# Editing a minibinder against a bacterial phosphodiesterase

A tyrosine, set beside a tryptophan on one helix of a bacterial phosphodiesterase, marks the site for this 63-residue minibinder. All structures and binding outcomes here are computational estimates, and none has been measured.

Target sequence: MTNLNSHNIVNHIEDIFNRRGAESYLGEDVTMSQHMLQAAQCAKKSGADDSLIVAALLHDIGHYQNEIPETALAKGKNNYHEEAGANFLEDYFPLSVVEPIRQHVATKRYLCAVRPEYFELLSAASIDTLNLQGGPMSSEEVIEFEKNDYLEECIKLRYWDEDAKDSNRICPSFSYYRALIESLVKN

Starting binder: SRRARIRRLIERMDMMMRMRRAMRRMRRERQAAGENGEDDDDEEEEMEDLLYAIAFADDAEDR

Structure prediction before any mutation:
Amino acid sequence: MTNLNSHNIVNHIEDIFNRRGAESYLGEDVTMSQHMLQAAQCAKKSGADDSLIVAALLHDIGHYQNEIPETALAKGKNNYHEEAGANFLEDYFPLSVVEPIRQHVATKRYLCAVRPEYFELLSAASIDTLNLQGGPMSSEEVIEFEKNDYLEECIKLRYWDEDAKDSNRICPSFSYYRALIESLVKN
Amino acid sequence: SRRARIRRLIERMDMMMRMRRAMRRMRRERQAAGENGEDDDDEEEEMEDLLYAIAFADDAEDR
């Protein structure tokens, strides 16, 4: 494998999906690729811009940490999947793709704080991980989180993330999105 | 205000997700009763398209 760069990053990501996409999304009835592809489909059907569609498609790539360069993992303090994924992608994609990914766990915590009914939508696995991730945001955390310029995109992505767990849903494959992803790579 | 817009967004996203889940439950109930047809699939797709259009209509009206 040569060093990752703007010319080979999309091939690298596609190779991950091809080799590892059939792995189980732990605690859920879908594979990793089903989950991410369903999130991307939700974004596209909602009329989301291209950046948010790609953010949805790639949002859980940080679970594949052994596919991520050590230099990107070294940026993070804790290497939770959302941070690892964002630190990997930020070298190649604009902030409009990366920020909703970085924040998609925090947005779950935010929604549980500002909309109590959101808790009813969470799968058992999402509730378990919510507790490990610090639970609903405090009032101080909510105030700070609401300053985010990408708050609306974060909210949308989190809802699609939770809705992307349908074992019966058929979605376009990764190759359907390839040209879109390439168009967003930074030069 | 921005906070009011965020609240409306959350309400729409929540409604959309709950309605999609209701549609999946109705499909499973029809399948368990032995009812399944191409018209049901078309109706579900049309309803889903309508839900997306309703949920994001305010975004389209900003001009």

The binder's first helix runs along the target's Ile155, Tyr159 and Asp163, while its second lies by the target's Lys45 and Ser46. Each candidate edits the baseline, the best binder so far.

## Arg5Glu, Arg28Ile, Phe56Tyr

Q: With these edits in the binder, would the complex be more or less stable?

A: About equally stable, as predicted, so the baseline stays. On the first helix, Glu5 turns a salt bridge with the target's Glu152 into a like-charge pairing, and Ile28 gives up only marginal contact. On the second, Tyr56 still rests on the target's Ser46. A new bridge from binder Arg27 to target Asp166 may compensate.

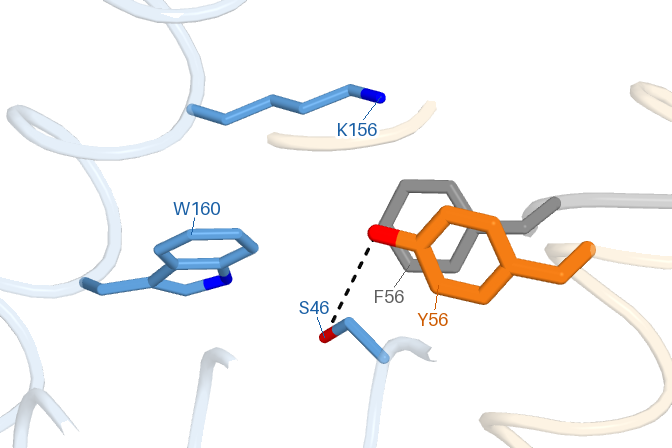
Phe56Tyr, with the old side chain in gray, the new in orange, and the target's Ser46, Lys156 and Trp160 in blue. Dashes in these pictures mark polar contacts in a single prediction; a bond that most other predictions lack is treated as absent in the text.

## Met17Leu, Arg21Phe, Phe56Val

Q: How do these edits affect recognition of the target?

A: Predicted recognition improves, and all three enter the baseline. Midway along the first helix, Leu17 keeps methionine's contacts with the target's Leu121, Tyr159, Glu162 and Asp163. Phe21 loses a hydrogen bond to the backbone of Leu121 but still packs against that residue, and Val56 stays on target Ser46. Binder Arg20, Arg24 and Arg27 gain contacts around target Asp163 and Asp166. Nonpolar cover may suit Leu121, though no edit can be credited alone.

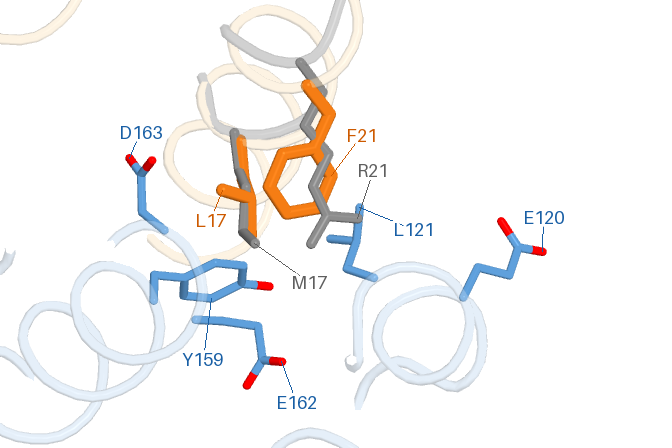
Met17Leu and Arg21Phe with the target's Leu121, Tyr159, Glu162 and Asp163.

## Asp14Glu

Q: Is binding preserved, improved or reduced following this edit?

A: Preserved in the model, leaving the baseline unchanged. The longer first-helix acid keeps its salt bridge to the target's Arg115 and its packing on Tyr159, but loses the hydrogen bond to that tyrosine. The charge may matter more than the exact reach.

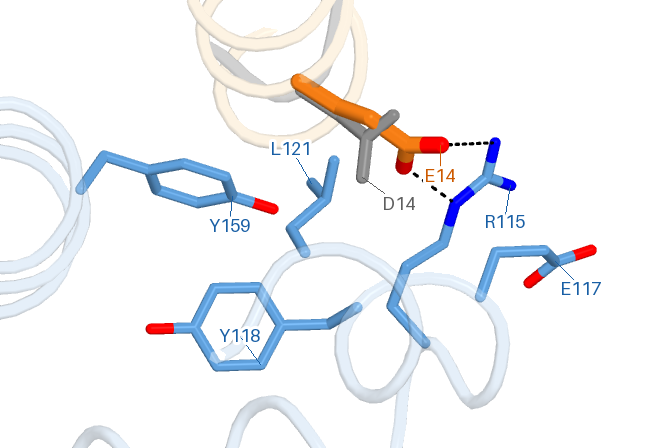
Asp14Glu with the target's Arg115 and Tyr159.

## Ile6Trp, Leu9Trp, Arg20Asn

Q: Would these first-helix edits make the complex more or less stable?

A: Far less stable, by prediction, and they are dropped. Trp6 leaves the target's Leu151 and Glu152 for Tyr110 and Val114, though it still touches Ile155. Trp9 keeps leucine's partners, and Asn20 has a hydrogen bond to target Asp163 in place of a salt bridge. Binder Ile10 loses target Leu111, suggesting that the large rings disturb a surface suited to compact side chains.

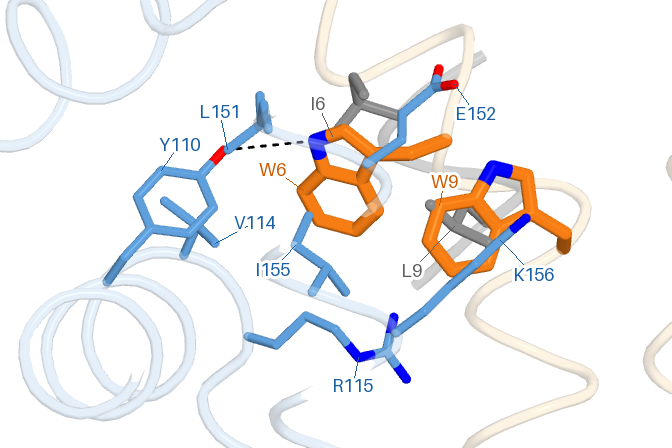
Ile6Trp and Leu9Trp with the target's Tyr110, Val114, Leu151 and Ile155.

## Met13Gln

Q: What does this edit do to recognition?

A: Predicted recognition looks essentially the same, and the baseline keeps methionine. On the first helix, Met13 lies against the target's Lys156, Tyr159 and Trp160, whereas the more polar glutamine retains only Tyr159. The contacts do not explain why this costs so little.

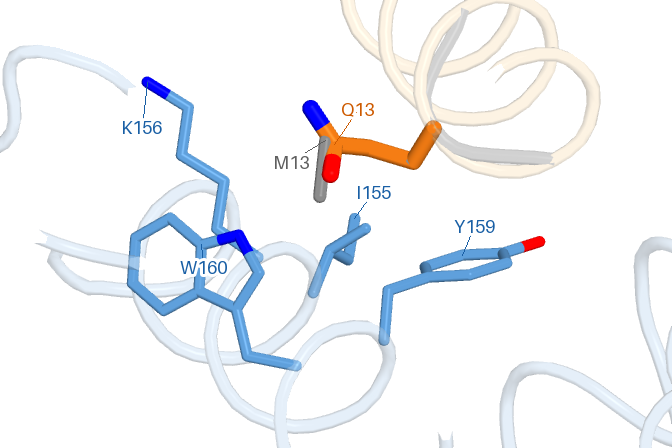
Met13Gln with the target's Lys156, Tyr159 and Trp160.

## Ile10Met, Asp14Glu, Arg20Leu

Q: Do these first-helix edits preserve, improve or reduce binding?

A: Computed binding is preserved, and the baseline stands. Flexible Met10 adds the target's Val114 to isoleucine's contacts. Glu14 keeps its bonds to target Arg115 and Tyr159, but approaches the like-charged Glu117. Leu20 forfeits the bridge to target Asp163, which binder Tyr52 now hydrogen-bonds. Gains and losses may cancel.

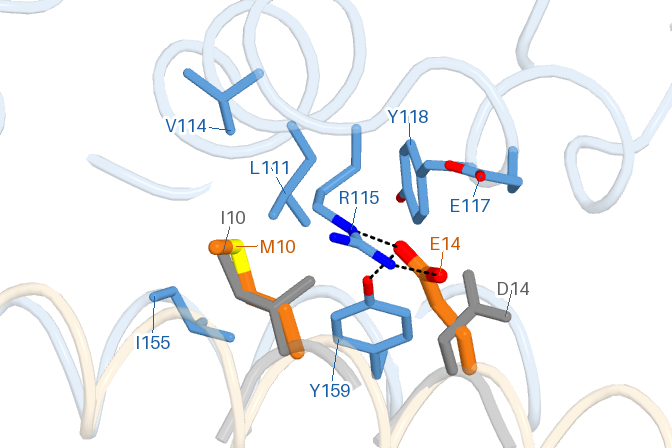
Asp14Glu and Ile10Met with the target's Val114, Arg115, Glu117 and Tyr159.

## Leu17Tyr, Arg20His, Phe21Tyr

Q: Is the complex more or less stable with these first-helix edits?

A: Less stable in the prediction, so none is kept. Tyr17 hydrogen-bonds to the backbone of target Leu121 but loses Tyr159. His20 replaces the bridge to target Asp163 with a hydrogen bond, and Tyr21 has no lasting contact. The hydroxyl-bearing rings may fit poorly where nonpolar side chains covered Leu121.

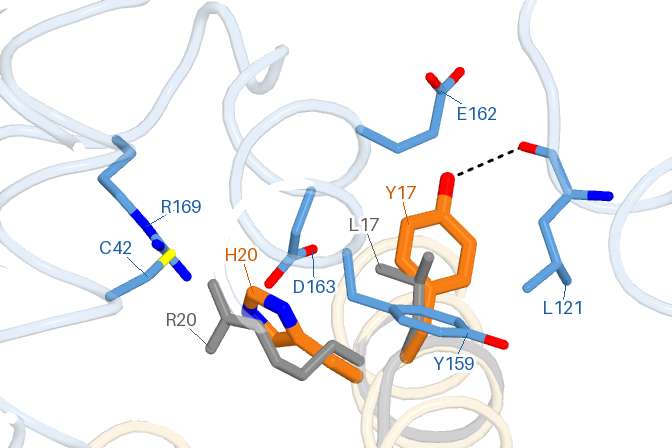
Leu17Tyr and Arg20His with the target's Leu121, Tyr159 and Asp163.

## Leu17Phe, Arg27Tyr, Glu48Gln

Q: How well does the binder recognise the target after these edits?

A: About as well, by prediction, and the baseline holds. Phe17 keeps leucine's partners. Further along the first helix, Tyr27 loses the salt bridge to target Asp166, and on the second, Gln48 loses those to target Lys45 and Arg169. These bridges seem dispensable, perhaps because water competes for such charges.

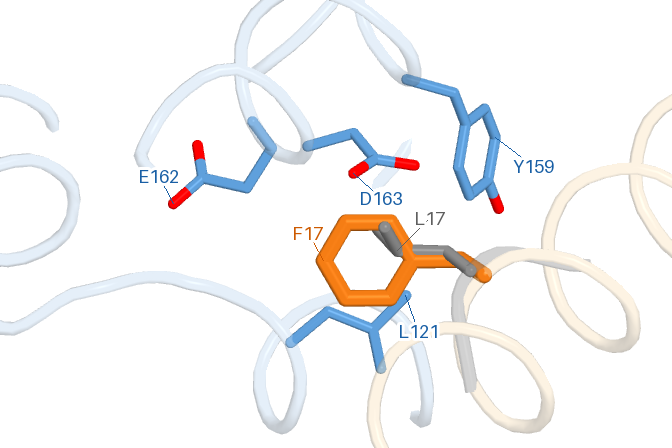
Leu17Phe with the target's Leu121, Tyr159, Glu162 and Asp163.

## Arg2Tyr, Arg18His, Tyr52Lys

Q: Is binding preserved, improved or reduced here?

A: Predicted binding is reduced, and the edits are discarded. At the start of the first helix, Tyr2 exchanges hydrogen bonds to the backbone of target Glu146 and Asn148 for packing on Leu151. Shorter His18 loses a salt bridge to target Glu120 and a hydrogen bond to the Glu117 backbone. On the second helix, Lys52 bonds to the backbone of target Lys45 instead of packing against it. Losing the arginines' long polar reach is a plausible cause.

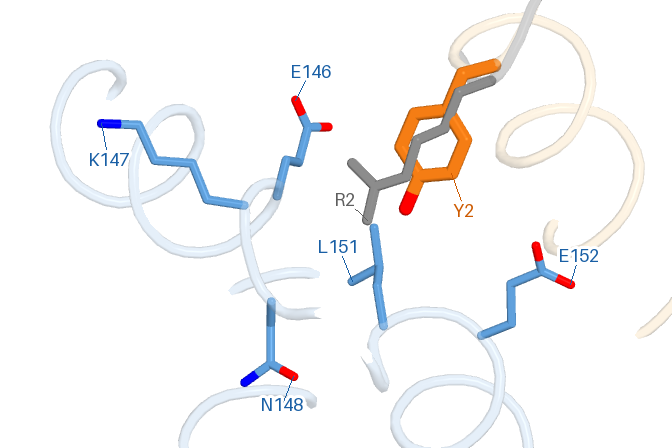
Arg2Tyr with the target's Glu146, Asn148 and Leu151.

## Leu9His, Arg20Trp, Arg63Trp

Q: Would the complex be more or less stable with these edits?

A: The prediction is far less stable, so the baseline remains. The candidate cannot be placed reliably on the target, leaving its new contacts unknown. In the baseline, binder Leu9 lies on target Glu152, Ile155 and Lys156, Arg20 bridges to target Asp163, and Arg63 sits in the tail near target Lys156. Polarity at 9 or bulk at 20 could be responsible.

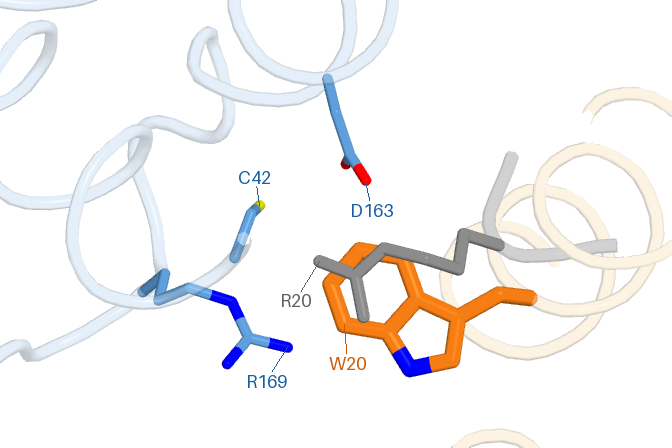
Arg20Trp, laid onto the baseline's pose, with the target's Cys42, Asp163 and Arg169.

## Ala55Phe

Q: What effect does this edit have on recognition?

A: Modelled recognition improves, and Phe55 joins the baseline. Alanine makes no lasting target contact from this second-helix position, while phenylalanine reaches the target's Ser46. The gain belongs to this edit alone, probably because the ring covers surface that a methyl group cannot reach.

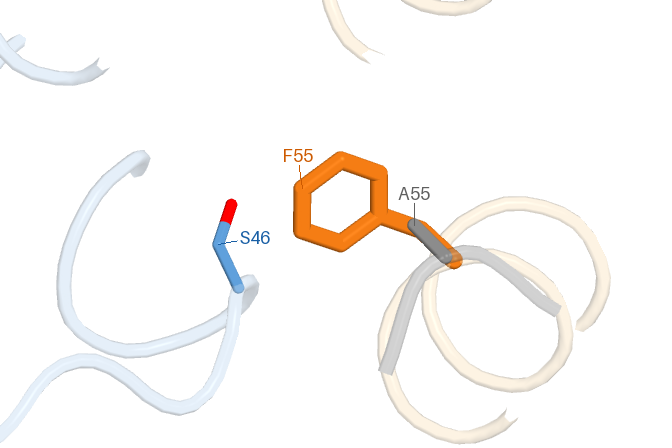
Ala55Phe with the target's Ser46.

## Arg2Tyr, Tyr52Ile, Val56Leu

Q: Does binding hold, improve or fall after these edits?

A: Predicted binding falls sharply, and none is carried forward. Tyr2 again trades backbone hydrogen bonds for the target's Leu151. On the second helix, Leu56 keeps target Ser46, but Ile52 retains only Lys45, and neighbouring Phe55 loses Ser46 too. Binder Ile6 also parts from target Ile155, so both helices may be seated less well.

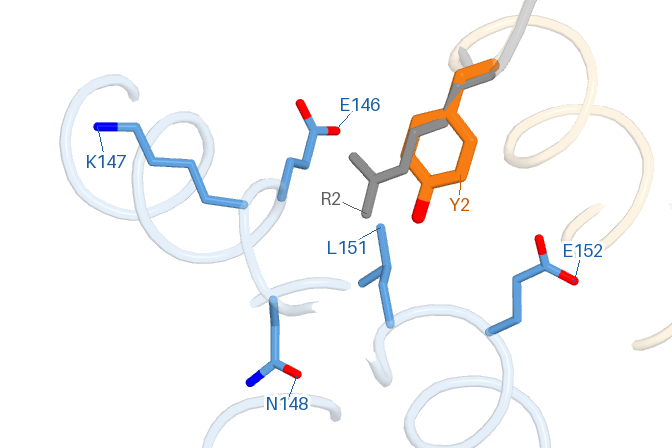
Arg2Tyr with the target's Glu146, Asn148 and Leu151.

## Arg20His

Q: With this edit, would the complex be more or less stable?

A: About equally stable in the model, so the baseline keeps arginine. Histidine packs on and hydrogen-bonds to the target's Asp163, shedding both the salt bridge and a like-charge approach to target Arg169. Those changes may offset each other, which suggests that the earlier loss with His20 came from the tyrosines at 17 or 21.

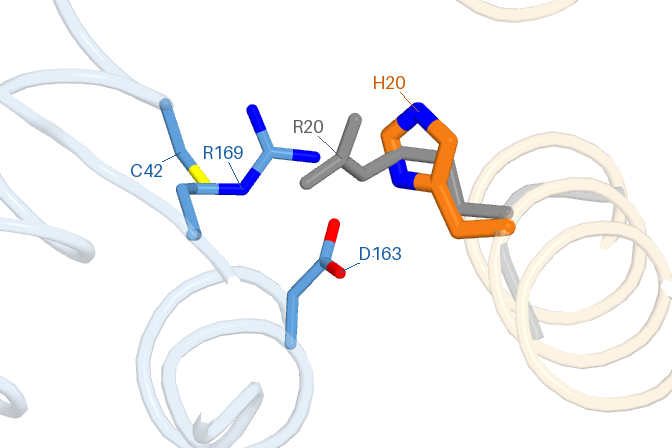
Arg20His with the target's Asp163 and Arg169.

## Arg18Trp, Arg24Asn, Val56Thr

Q: How does recognition respond to these edits?

A: Predicted recognition suffers greatly, and the baseline stays. On the first helix, Trp18 keeps the target's Leu121 but loses the polar links to Glu117 and Glu120. Short, neutral Asn24 gives up the bridges to target Asp163 and Asp166. On the second helix, Thr56 only grazes target Lys45 and Ser46. Removing positive charge opposite both acidic patches is a likely cause.

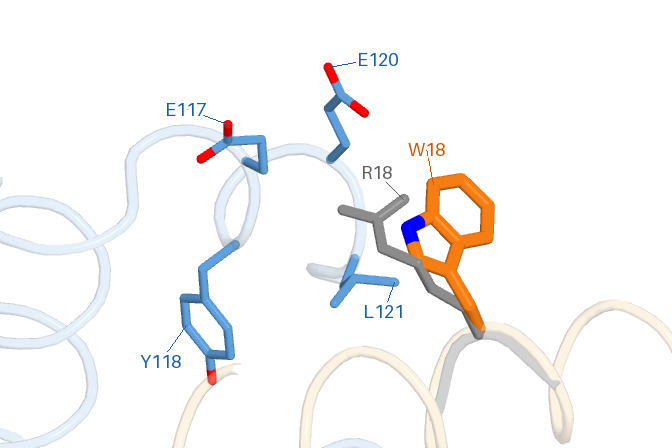
Arg18Trp with the target's Glu117, Glu120 and Leu121.

## Leu17Phe

Q: Is binding preserved, improved or reduced by this edit alone?

A: Preserved, according to the prediction, and leucine stays. The ring meets the same target residues, Leu121, Tyr159, Glu162 and Asp163, although binder Phe21 loses Leu121. The site seems to accept a larger nonpolar group without rewarding it.

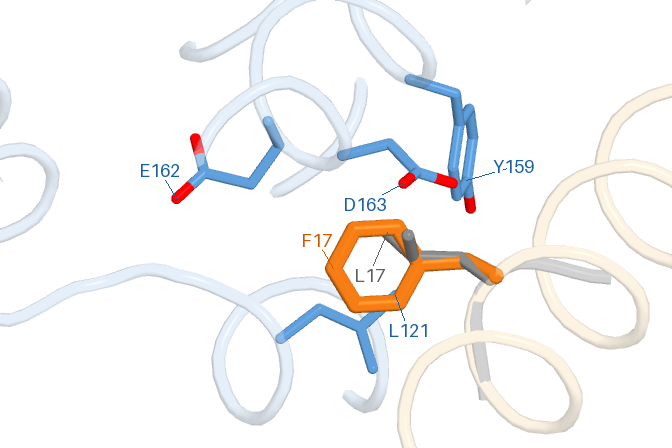
Leu17Phe with the target's Leu121, Tyr159, Glu162 and Asp163.

## Asp14Glu

Q: With Phe55 now present, would this edit make the complex more or less stable?

A: About equally stable, as computed, so aspartate remains. Glutamate again keeps the bridge to the target's Arg115 and loses the hydrogen bond to Tyr159. Either acid appears to serve.

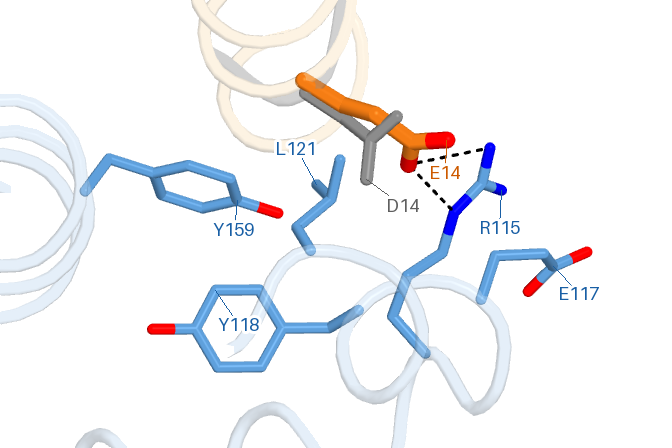
Asp14Glu with the target's Arg115 and Tyr159.

## Arg2Tyr, Arg3Asn, Phe55Leu

Q: What do these edits mean for recognition?

A: Recognition is predicted to suffer, and they are not kept. Tyr2 again moves from the target's backbone to Leu151, neighbouring Asn3 loses the salt bridge to target Glu146, and smaller Leu55 scarcely reaches target Ser46. Both the first helix's tip and the second helix lose contact, so the cause may be shared.

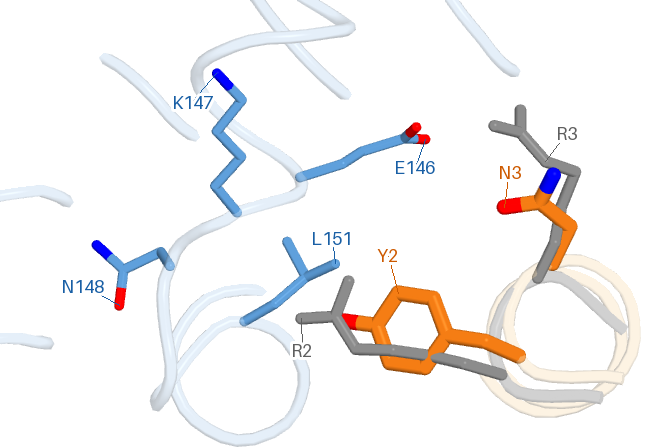
Arg2Tyr and Arg3Asn with the target's Glu146, Asn148 and Leu151.

## What this target wants from a binder

The best design carries Met17Leu, Arg21Phe, Ala55Phe and Phe56Val. It has a confidently modelled interface and is predicted to bind far better than the start.

Final binder: SRRARIRRLIERMDMMLRMRFAMRRMRRERQAAGENGEDDDDEEEEMEDLLYAIFVADDAEDR

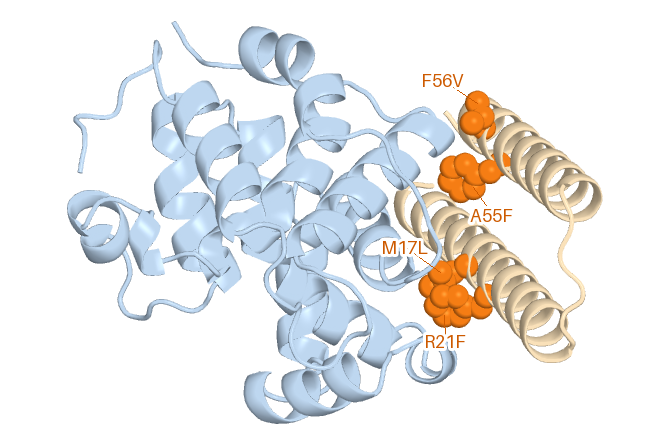
The final complex, with the target in pale blue, the binder in pale orange and the side chains that differ from the start as orange spheres.

The predictions favor a nonpolar stripe along the binder's first helix: aliphatic side chains at 6, 9 and 10 around the target's Ile155, leucine or phenylalanine at 17, and phenylalanine at 21 by the target's Leu121. On the second helix, they favor Phe55 over the target's Ser46, flanked by Tyr52 and Val56. Phe55 is the only improvement traced to a single edit.

They also favor keeping the binder's arginines at 2, 3, 18 and 24, which face the target's backbone and acidic side chains. Either acid works at 14, opposite the target's Arg115, while 13 tolerates glutamine and 20 histidine.

The edits to avoid are tryptophans at 6 and 9, tyrosines at 2, 17 and 21, and replacements for Tyr52. Each appears only alongside other edits, so its own share of the predicted loss is uncertain.